Antibody recognition of a Streptomyces antitermination regulator

A glutamate lay in the middle of the site, on a helix that ran from acidic residues at one end to a row of arginines at the other. This helix, with neighbouring helices and loops, formed the surface that a Streptomyces antitermination regulator presented to a designed antibody Fv.

Target sequence: MHSSRPQARFVKLSAAADRVSTTLEQAERSGLRRVLTSQAMIHMAEGALIVLGPMPTEDARRALADTARALNAHVHVVAEHVLNLVQGAAVPDSVFDELHRVLTRYRRDVPNDRSG

Starting heavy and light chains: VH: QVQLVQSGAEVKKPGASVKVSCKAFGYTFTSSRIHWVRQAPGQGLEWVGWIDPDLGYTNYAQKFQGRVTMTRDTSISTAYMELSRLRSDDTAVYYCARHRTRRLALDIWGQGTMVTVSS VL: DIQMTQSPSSVSASVGDRVTIACRASESISDALNWYQQRPGKAPQLLIYAASNLQSGVPSRFSGSGSGTDFTLTINSLQPEDFATYYCQQDLDYPTTFGGGTKLEIK

Predicted starting complex, target first:
């Protein structure tokens, strides 16, 4: 139950998703939706990285930022790629390489003796 | 045969720009990044940056940010590096090199292009 | 930036000798270290990737070891064609950086 892969449960849970989509279309016209949608994707991608590393929340945030910087892309674009990866969808090879690099940099696979 | 073939030597004056080409043969051009690495005469290797030919992502060393532009033309499997506002310490051999996925380093290198910047 | 320090800067050795070349990173780079050989007038060629993996077509007399900050390249039974300069490179952090090189001269 712990180290297992968190599957697409972060992404979609119910048929109520259609009603949420309609509400989000309204918010997009106001401009506020763009900020909220981007932040939600970023938080979900952080959660995926916390499990995939594993790594602490602070490192997951840094890993997304480092990947975005390396690709010269916005963080929410990287977040979409992370979410695609954990759902088994295709991710460009260059993006996969950067994600692999940051996982190597930030992962916590330390056994029992490293308390500090 | 897998290879990278670069354009010929260039002689430039300070303040000019140079554009070096790197044509790929024998593999799917869009499957791997192209890095640019330079070597001043008698010196070591210095990374300039890379381009992802599939999506056009780039990453430039901070030292070259604002002076280097990397582009590609996928229809002819060719990557380009343009360096502007040249100065004498840009004199070097410029290499392109392929970066394959899965932490393979720079496994195929072009033959190098000598760029000489002199008054 | 992660600095890569190679030692020695040059070494002379005889055919058949065992030679080791050291590379030290200024901070931990896990196993993200590559080794290249550059013969005079030629482009570099990849020897070792990810610290210890031999690139296809590279003779088995070459080997790499290390993790973290300290890495070595070993050439067993040195051959005349091994005359070259050897560079290490870290590829964990940007900018990717190279060591200053080690020139191997055959006696």
């Amino acid at each position: 139950m712990h180290s297992s892969r968190p599957q697409a449960r972060f992404v979609k849970l119910s048929a109520a998703a259609d009603r949420v989509s309609t509400t989000l279309e309204q918010a997009e016209r106001s401009g506020l939706r763009r900020v909220l949608t981007s932040q939600a994707m970023i938080h979900m991608a952080e959660g995926a990285l916390i499990v995939l590393g594993p790594m602490p929340t602070e490192d997951a945030r840094r890993a997304l930022a480092d990947t975005a910087r390396a690709l010269n892309a916005h963080v929410h674009v990287v977040a979409e790629h992370v979410l695609n990866l954990v759902q088994g969808a295709a991710v460009p090879d260059s993006v996969f390489d950067e994600l692999h690099r940051v996982l190597t940099r930030y992962r916590r696979d330390v056994p029992n003796d490293r308390s500090g | 045969q897998v290879q990278l073939v670069q354009s010929g030597a260039e002689v430039k004056k300070p303040g000019a720009s140079v554009k070096v080409s790197c044509k790929a043969f024998g593999y799917t051009f869009t499957s791997s990044r192209i890095h640019w690495v330079r070597q001043a005469p008698g010196q070591g290797l210095e990374w300039v940056g890379w381009i992802d030919p599939d999506l056009g992502y780039t990453n430039y060393a901070q030292k070259f940010q604002g002076r280097v532009t990397m582009t590609r033309d996928t229809s002819i499997s060719t990557a380009y590096m343009e360096l502007s506002r040249l100065r004498s310490d840009d004199t070097a051999v410029y290499y392109c090199a392929r970066h394959r996925t899965r932490r393979l380093a720079l496994d195929i290198w072009g033959q190098g292009t000598m760029v000489t910047v002199s008054s | 930036d992660i600095q890569m320090t190679q030692s020695p800067s040059s070494v002379s050795a005889s055919v058949g000798d065992r030679v080791t070349i050291a590379c030290r990173a200024s901070e931990s780079i896990s196993d993200a270290l590559n080794w290249y050989q550059q013969r005079p007038g030629k482009a570099p060629q990849l020897l070792i990737y990810a610290a210890s993996n031999l690139q296809s077509g590279v003779p088995s007399r070459f080997s790499g070891s290390g993790s973290g900050t300290d890495f070595t390249l070993t050439i067993n039974s040195l051959q005349p064609e091994d005359f070259a300069t050897y560079y290490c490179q870290q590829d964990l952090d940007y900018p990717t950086t190279f060591g200053g090189g080690t020139k191997l001269e055959i006696k």

All structures and binding outcomes here came from computation, not experiment. Numbering is sequential along each chain; antibody residues are marked heavy or light, and all others belong to the target.

In the starting model, heavy R33 and light Y94 both met the central glutamate, target E98. Heavy CDR2 reached target A70, L71, A73, P92 and S94, heavy CDR3 lay along the acidic end of the helix, and light CDR3 faced its arginines. Each variant was compared with the parent, meaning the best design up to that point.

1. The model indicated that T to S at heavy position 101 strengthened the interface. In CDR3, the threonine had rested against target D93 and D97, whereas serine, a methyl group smaller, touched only D93. Elsewhere, heavy W50 met target E98, and hydrogen bonds formed from heavy D52 to target S94 and from heavy Y57 to target H81. Heavy R33 lost its hydrogen bonding to target S94, and heavy R103 left target H100. The smaller residue may have allowed CDR2 to settle more favourably. This variant became the parent.

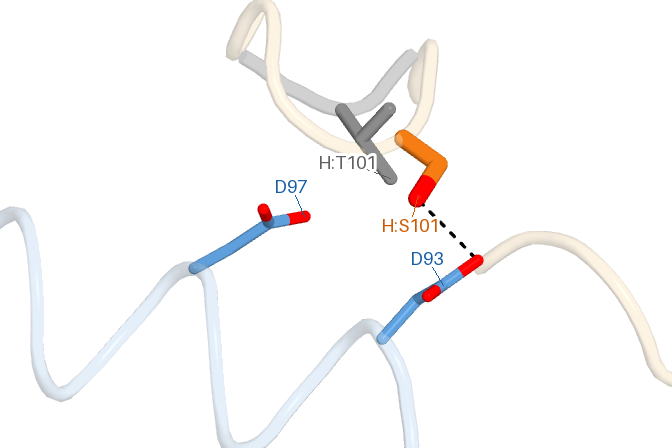
T to S at heavy position 101, with the old side chain in gray, the new one in orange, and target D93 and D97 in blue. Dashes in these pictures mark polar contacts in a single prediction; the text goes by what most predictions agree on, which may be fewer bonds.

2. With R to E at heavy position 33, the antibody was predicted to grip the target far less well. The parent's CDR1 arginine lay against target S94 and E98 and formed salt bridges with D97 and E98. The variant could not be placed reliably, but a carboxylate facing those acids would probably have been repelled. The arginine was kept.

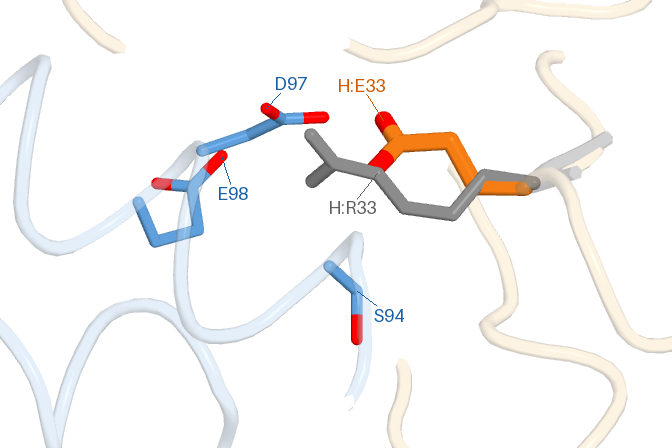
R to E at heavy position 33, laid onto the parent's pose beside target S94, D97 and E98.

3. For R to N at heavy position 102, the prediction was reduced binding. This CDR3 arginine had paired with target D93 and leaned against F96, while its backbone formed a hydrogen bond to D97. Asparagine preserved only the backbone bond, presumably because a short, neutral side chain supplied neither the reach nor the charge. The parent was unchanged.

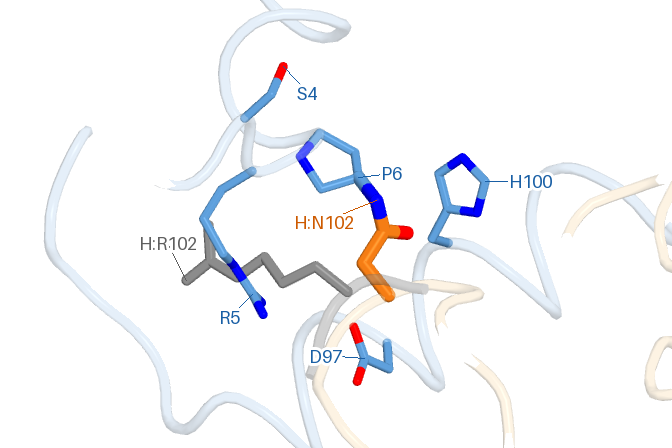
R to N at heavy position 102, with the parent laid onto the variant's pose near target S4, R5, P6, D97 and H100.

4. When Y to T was applied at light position 94, computed binding fell sharply. The CDR3 tyrosine had fitted among target A70, E98 and R101 and formed a hydrogen bond to E98. No dependable arrangement emerged for the variant, which was set aside. Threonine also carries a hydroxyl, but it was probably too short to fill the space left by the ring.

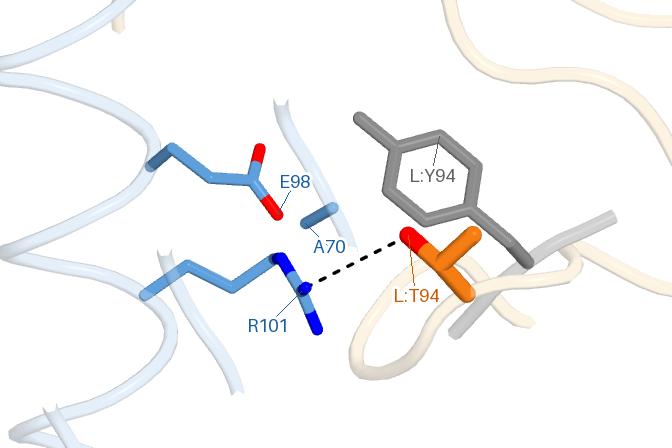
Y to T at light position 94, with target A70, E98 and R101.

5. Once R to Y was introduced at heavy position 33, the predicted verdict was severe impairment. The model left the variant's position on the target uncertain, so no new contacts could be assigned. Tyrosine offered bulk and a polar tip, but these apparently could not replace a positive charge beside target D97 and E98. The parent stood.

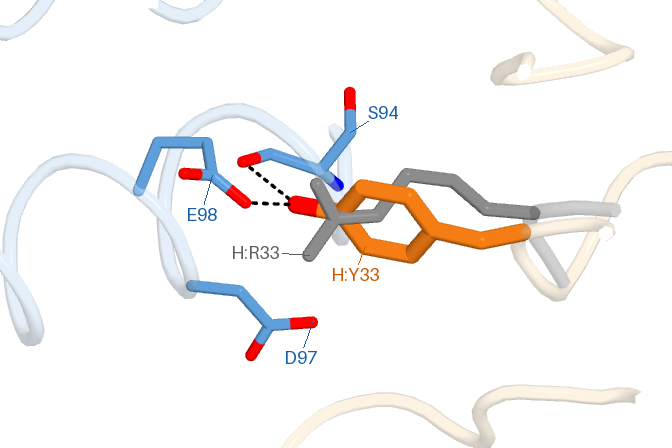
R to Y at heavy position 33, with target S94, D97 and E98.

6. According to the model, N to D at heavy position 59 greatly weakened the interface. The CDR2 asparagine had formed a hydrogen bond to the backbone of target A70. Aspartate has nearly the same shape, but it is charged and lacks the amide's donor group, making it a poor partner for a backbone carbonyl. This explanation remained an inference, since the variant gave no trustworthy structure. The mutation was dropped.

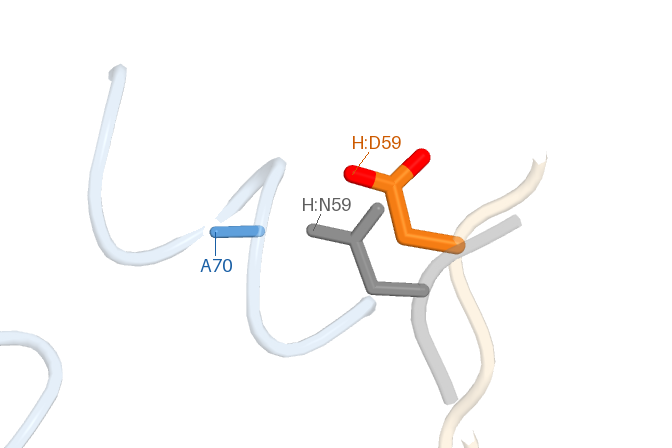
N to D at heavy position 59, beside target A70.

7. With R to N at heavy position 33, the modelled grip was much poorer. Asparagine still touched target S94 but lost the contact with E98 and the salt bridges to D97 and E98. Heavy H99 gained contact and a hydrogen bond with target D97, and light D93 paired with target R101. These additions seemingly fell well short of replacing the arginine, which was retained.

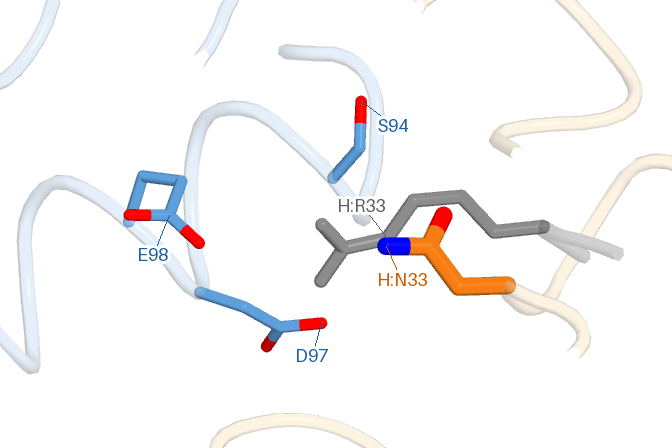
R to N at heavy position 33, with target S94, D97 and E98.

8. For R to S at heavy position 33, the computed call was weaker binding. Serine only grazed target S94 and made none of the arginine's salt bridges, while heavy R102 lost its pairing with target D93. The missing charge was again the likely cause, although the contacts did not explain why serine cost less than asparagine. The parent was kept.

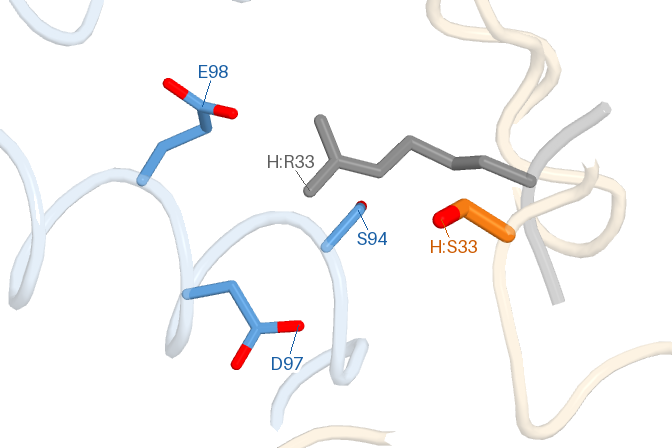
R to S at heavy position 33, with target S94, D97 and E98.

9. When N to L was applied at heavy position 59, predicted binding went down. Leucine rested against target A70 without the hydrogen bond to its backbone, and the antibody shifted. Heavy R33 gained a bond to the backbone of target S94, but the links from heavy W50 to target E98, heavy Y57 to target H81 and heavy R102 to target D93 were lost. Together with the aspartate result, this suggested that the position called for a hydrogen bond donor. Asparagine stayed.

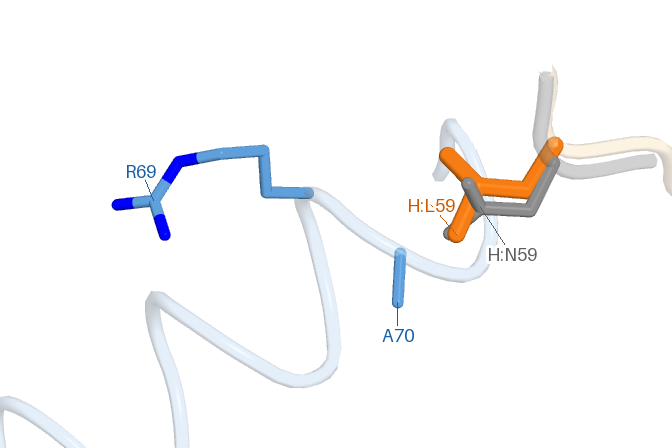
N to L at heavy position 59, with the parent laid onto the variant's pose near target R69 and A70.

10. On introducing L to D at heavy position 55, the computed verdict was a large loss of binding. The CDR2 leucine had lain against target P92, in the loop just before the helix. The variant's placement was too uncertain to interpret, but a proline ring would probably have offered little compensation for stripping water from a carboxylate. The mutation was not carried forward.

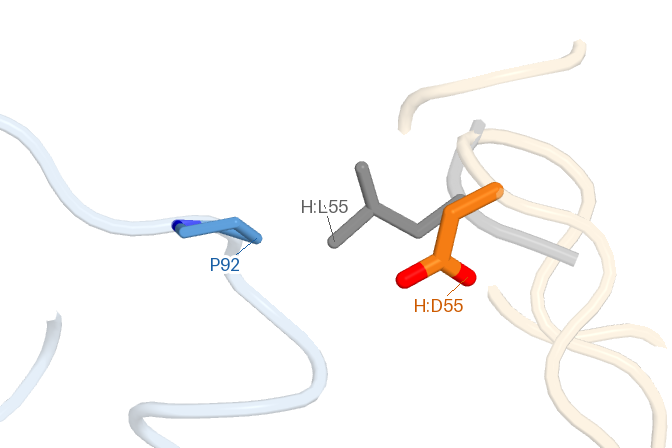
L to D at heavy position 55, laid onto the parent's pose beside target P92.

11. The model indicated that Y to F at light position 94 weakened the interface severely. Phenylalanine kept the ring against target E98 and R101, but lost the hydrogen bond to E98 and the contact with A70. Because only a hydroxyl had been removed, the result suggested that this group mattered greatly beside the glutamate. The parent kept its tyrosine.

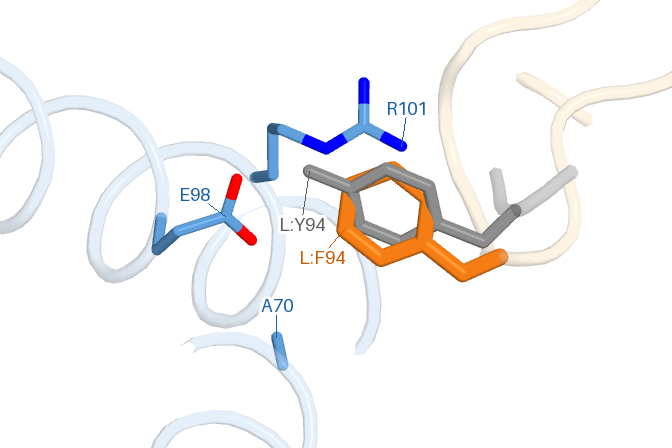
Y to F at light position 94, with target A70, E98 and R101.

12. With D to S at light position 93, the antibody was expected to hold the target less firmly. The CDR3 aspartate had lain against target R105 and formed a salt bridge with it, whereas serine merely brushed R101 and R105. Across the interface, heavy R102 also lost its bridge to the target's own D93. A negative charge appeared to suit the basic end of the helix, and the aspartate was retained.

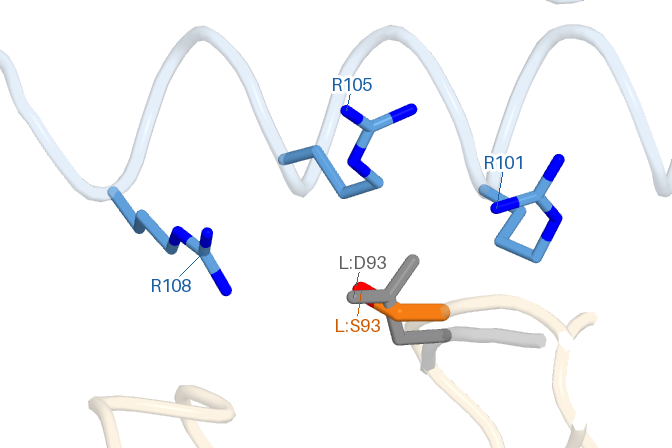
D to S at light position 93, with target R101, R105 and R108.

13. For L to A at heavy position 55, the prediction was enhanced binding. Alanine maintained leucine's contact with target P92, and the antibody shifted. Heavy S101 left target D93, while heavy R102 lost both its salt bridge to that residue and its backbone bond to target D97. These losses did not explain the gain. A small nonpolar group may simply have fitted the proline more comfortably than a bulky or charged one. This variant became the parent.

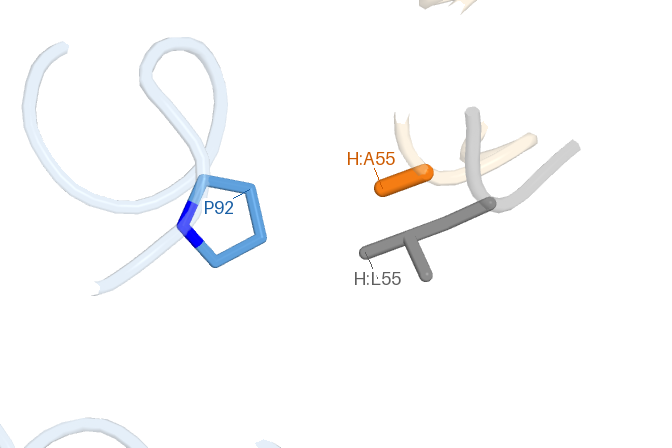
L to A at heavy position 55, beside target P92.

14. When L to E was applied at light position 92, modelled binding went up. In the parent, this CDR3 leucine had engaged target R101 through a backbone hydrogen bond. Glutamate kept that bond, added a backbone bond to target R105, and formed a salt bridge with R108. The closer pairing with the arginines apparently outweighed the loss of a hydrogen bond from heavy T58 to target N72 and of close contact between heavy N59 and target A70. The mutation was carried forward into a new parent.

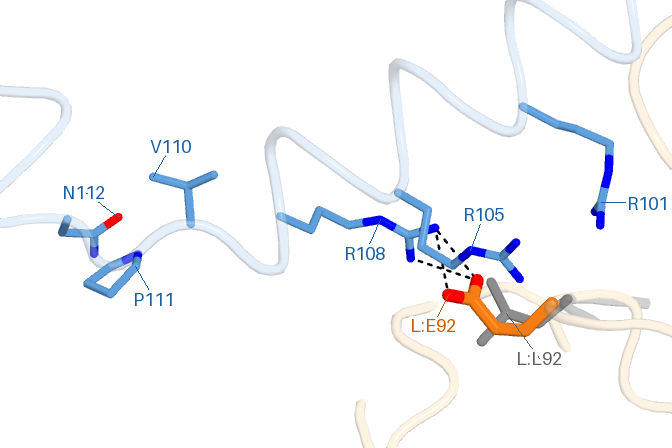
L to E at light position 92, with target residues including R101, R105 and R108.

15. Once Y to N was introduced at light position 94, the predicted verdict was major impairment. Asparagine still formed a hydrogen bond to target E98 but lacked the ring's snug fit against it. Heavy R33 lost its bridge to target D97 and traded close contact with S94 for a hydrogen bond. Heavy T58 gained hydrogen bonds to target N72, and light S30 no longer rested against target R108. A polar group without the ring thus seemed as insufficient as the ring alone, and the parent stood.

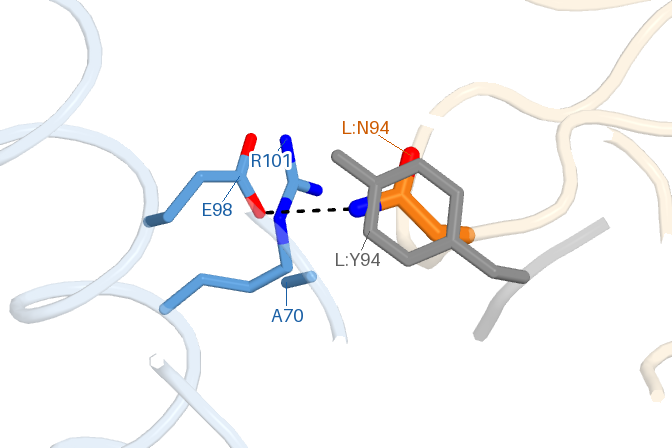
Y to N at light position 94, with target A70, E98 and R101.

The best design was variant 14, which combined T to S at heavy position 101, L to A at heavy position 55 and L to E at light position 92. Its predicted binding was far better than that of the starting antibody, and its interface was modelled with moderate confidence.

Final heavy and light chains: VH: QVQLVQSGAEVKKPGASVKVSCKAFGYTFTSSRIHWVRQAPGQGLEWVGWIDPDAGYTNYAQKFQGRVTMTRDTSISTAYMELSRLRSDDTAVYYCARHRSRRLALDIWGQGTMVTVSS VL: DIQMTQSPSSVSASVGDRVTIACRASESISDALNWYQQRPGKAPQLLIYAASNLQSGVPSRFSGSGSGTDFTLTINSLQPEDFATYYCQQDEDYPTTFGGGTKLEIK

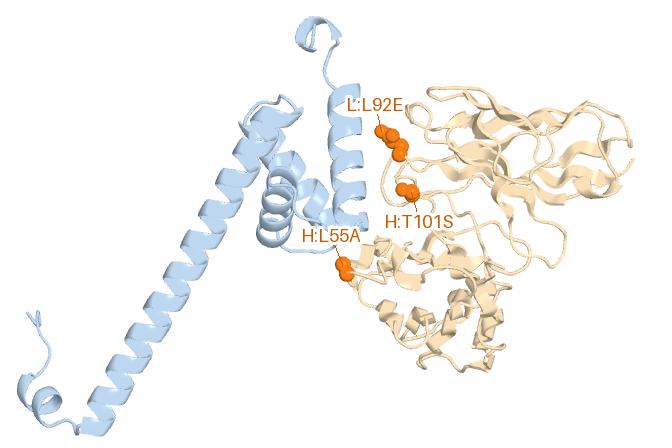
The whole final complex, with the target in pale blue, the antibody in pale orange, and side chains that differ from the start as orange spheres.

The predictions favoured an antibody that matched the charges along the target helix. At the centre, they called for arginine at heavy 33 to bridge target D97 and E98, and tyrosine at light 94 to offer E98 both a ring and a hydroxyl. At the basic end, they preferred glutamate at light 92 and aspartate at light 93, facing target R108 and R105 respectively. In heavy CDR2, they favoured asparagine at 59 for the backbone of target A70 and a small nonpolar residue at 55 beside target P92. Heavy W50, D52 and Y57 completed that surface, though none was varied. In heavy CDR3, serine was preferred to threonine at 101, and arginine to asparagine at 102. The changes most strongly disfavoured by the predictions were replacing heavy R33, removing either the ring or the hydroxyl of light Y94, and placing aspartate at heavy 55 or 59.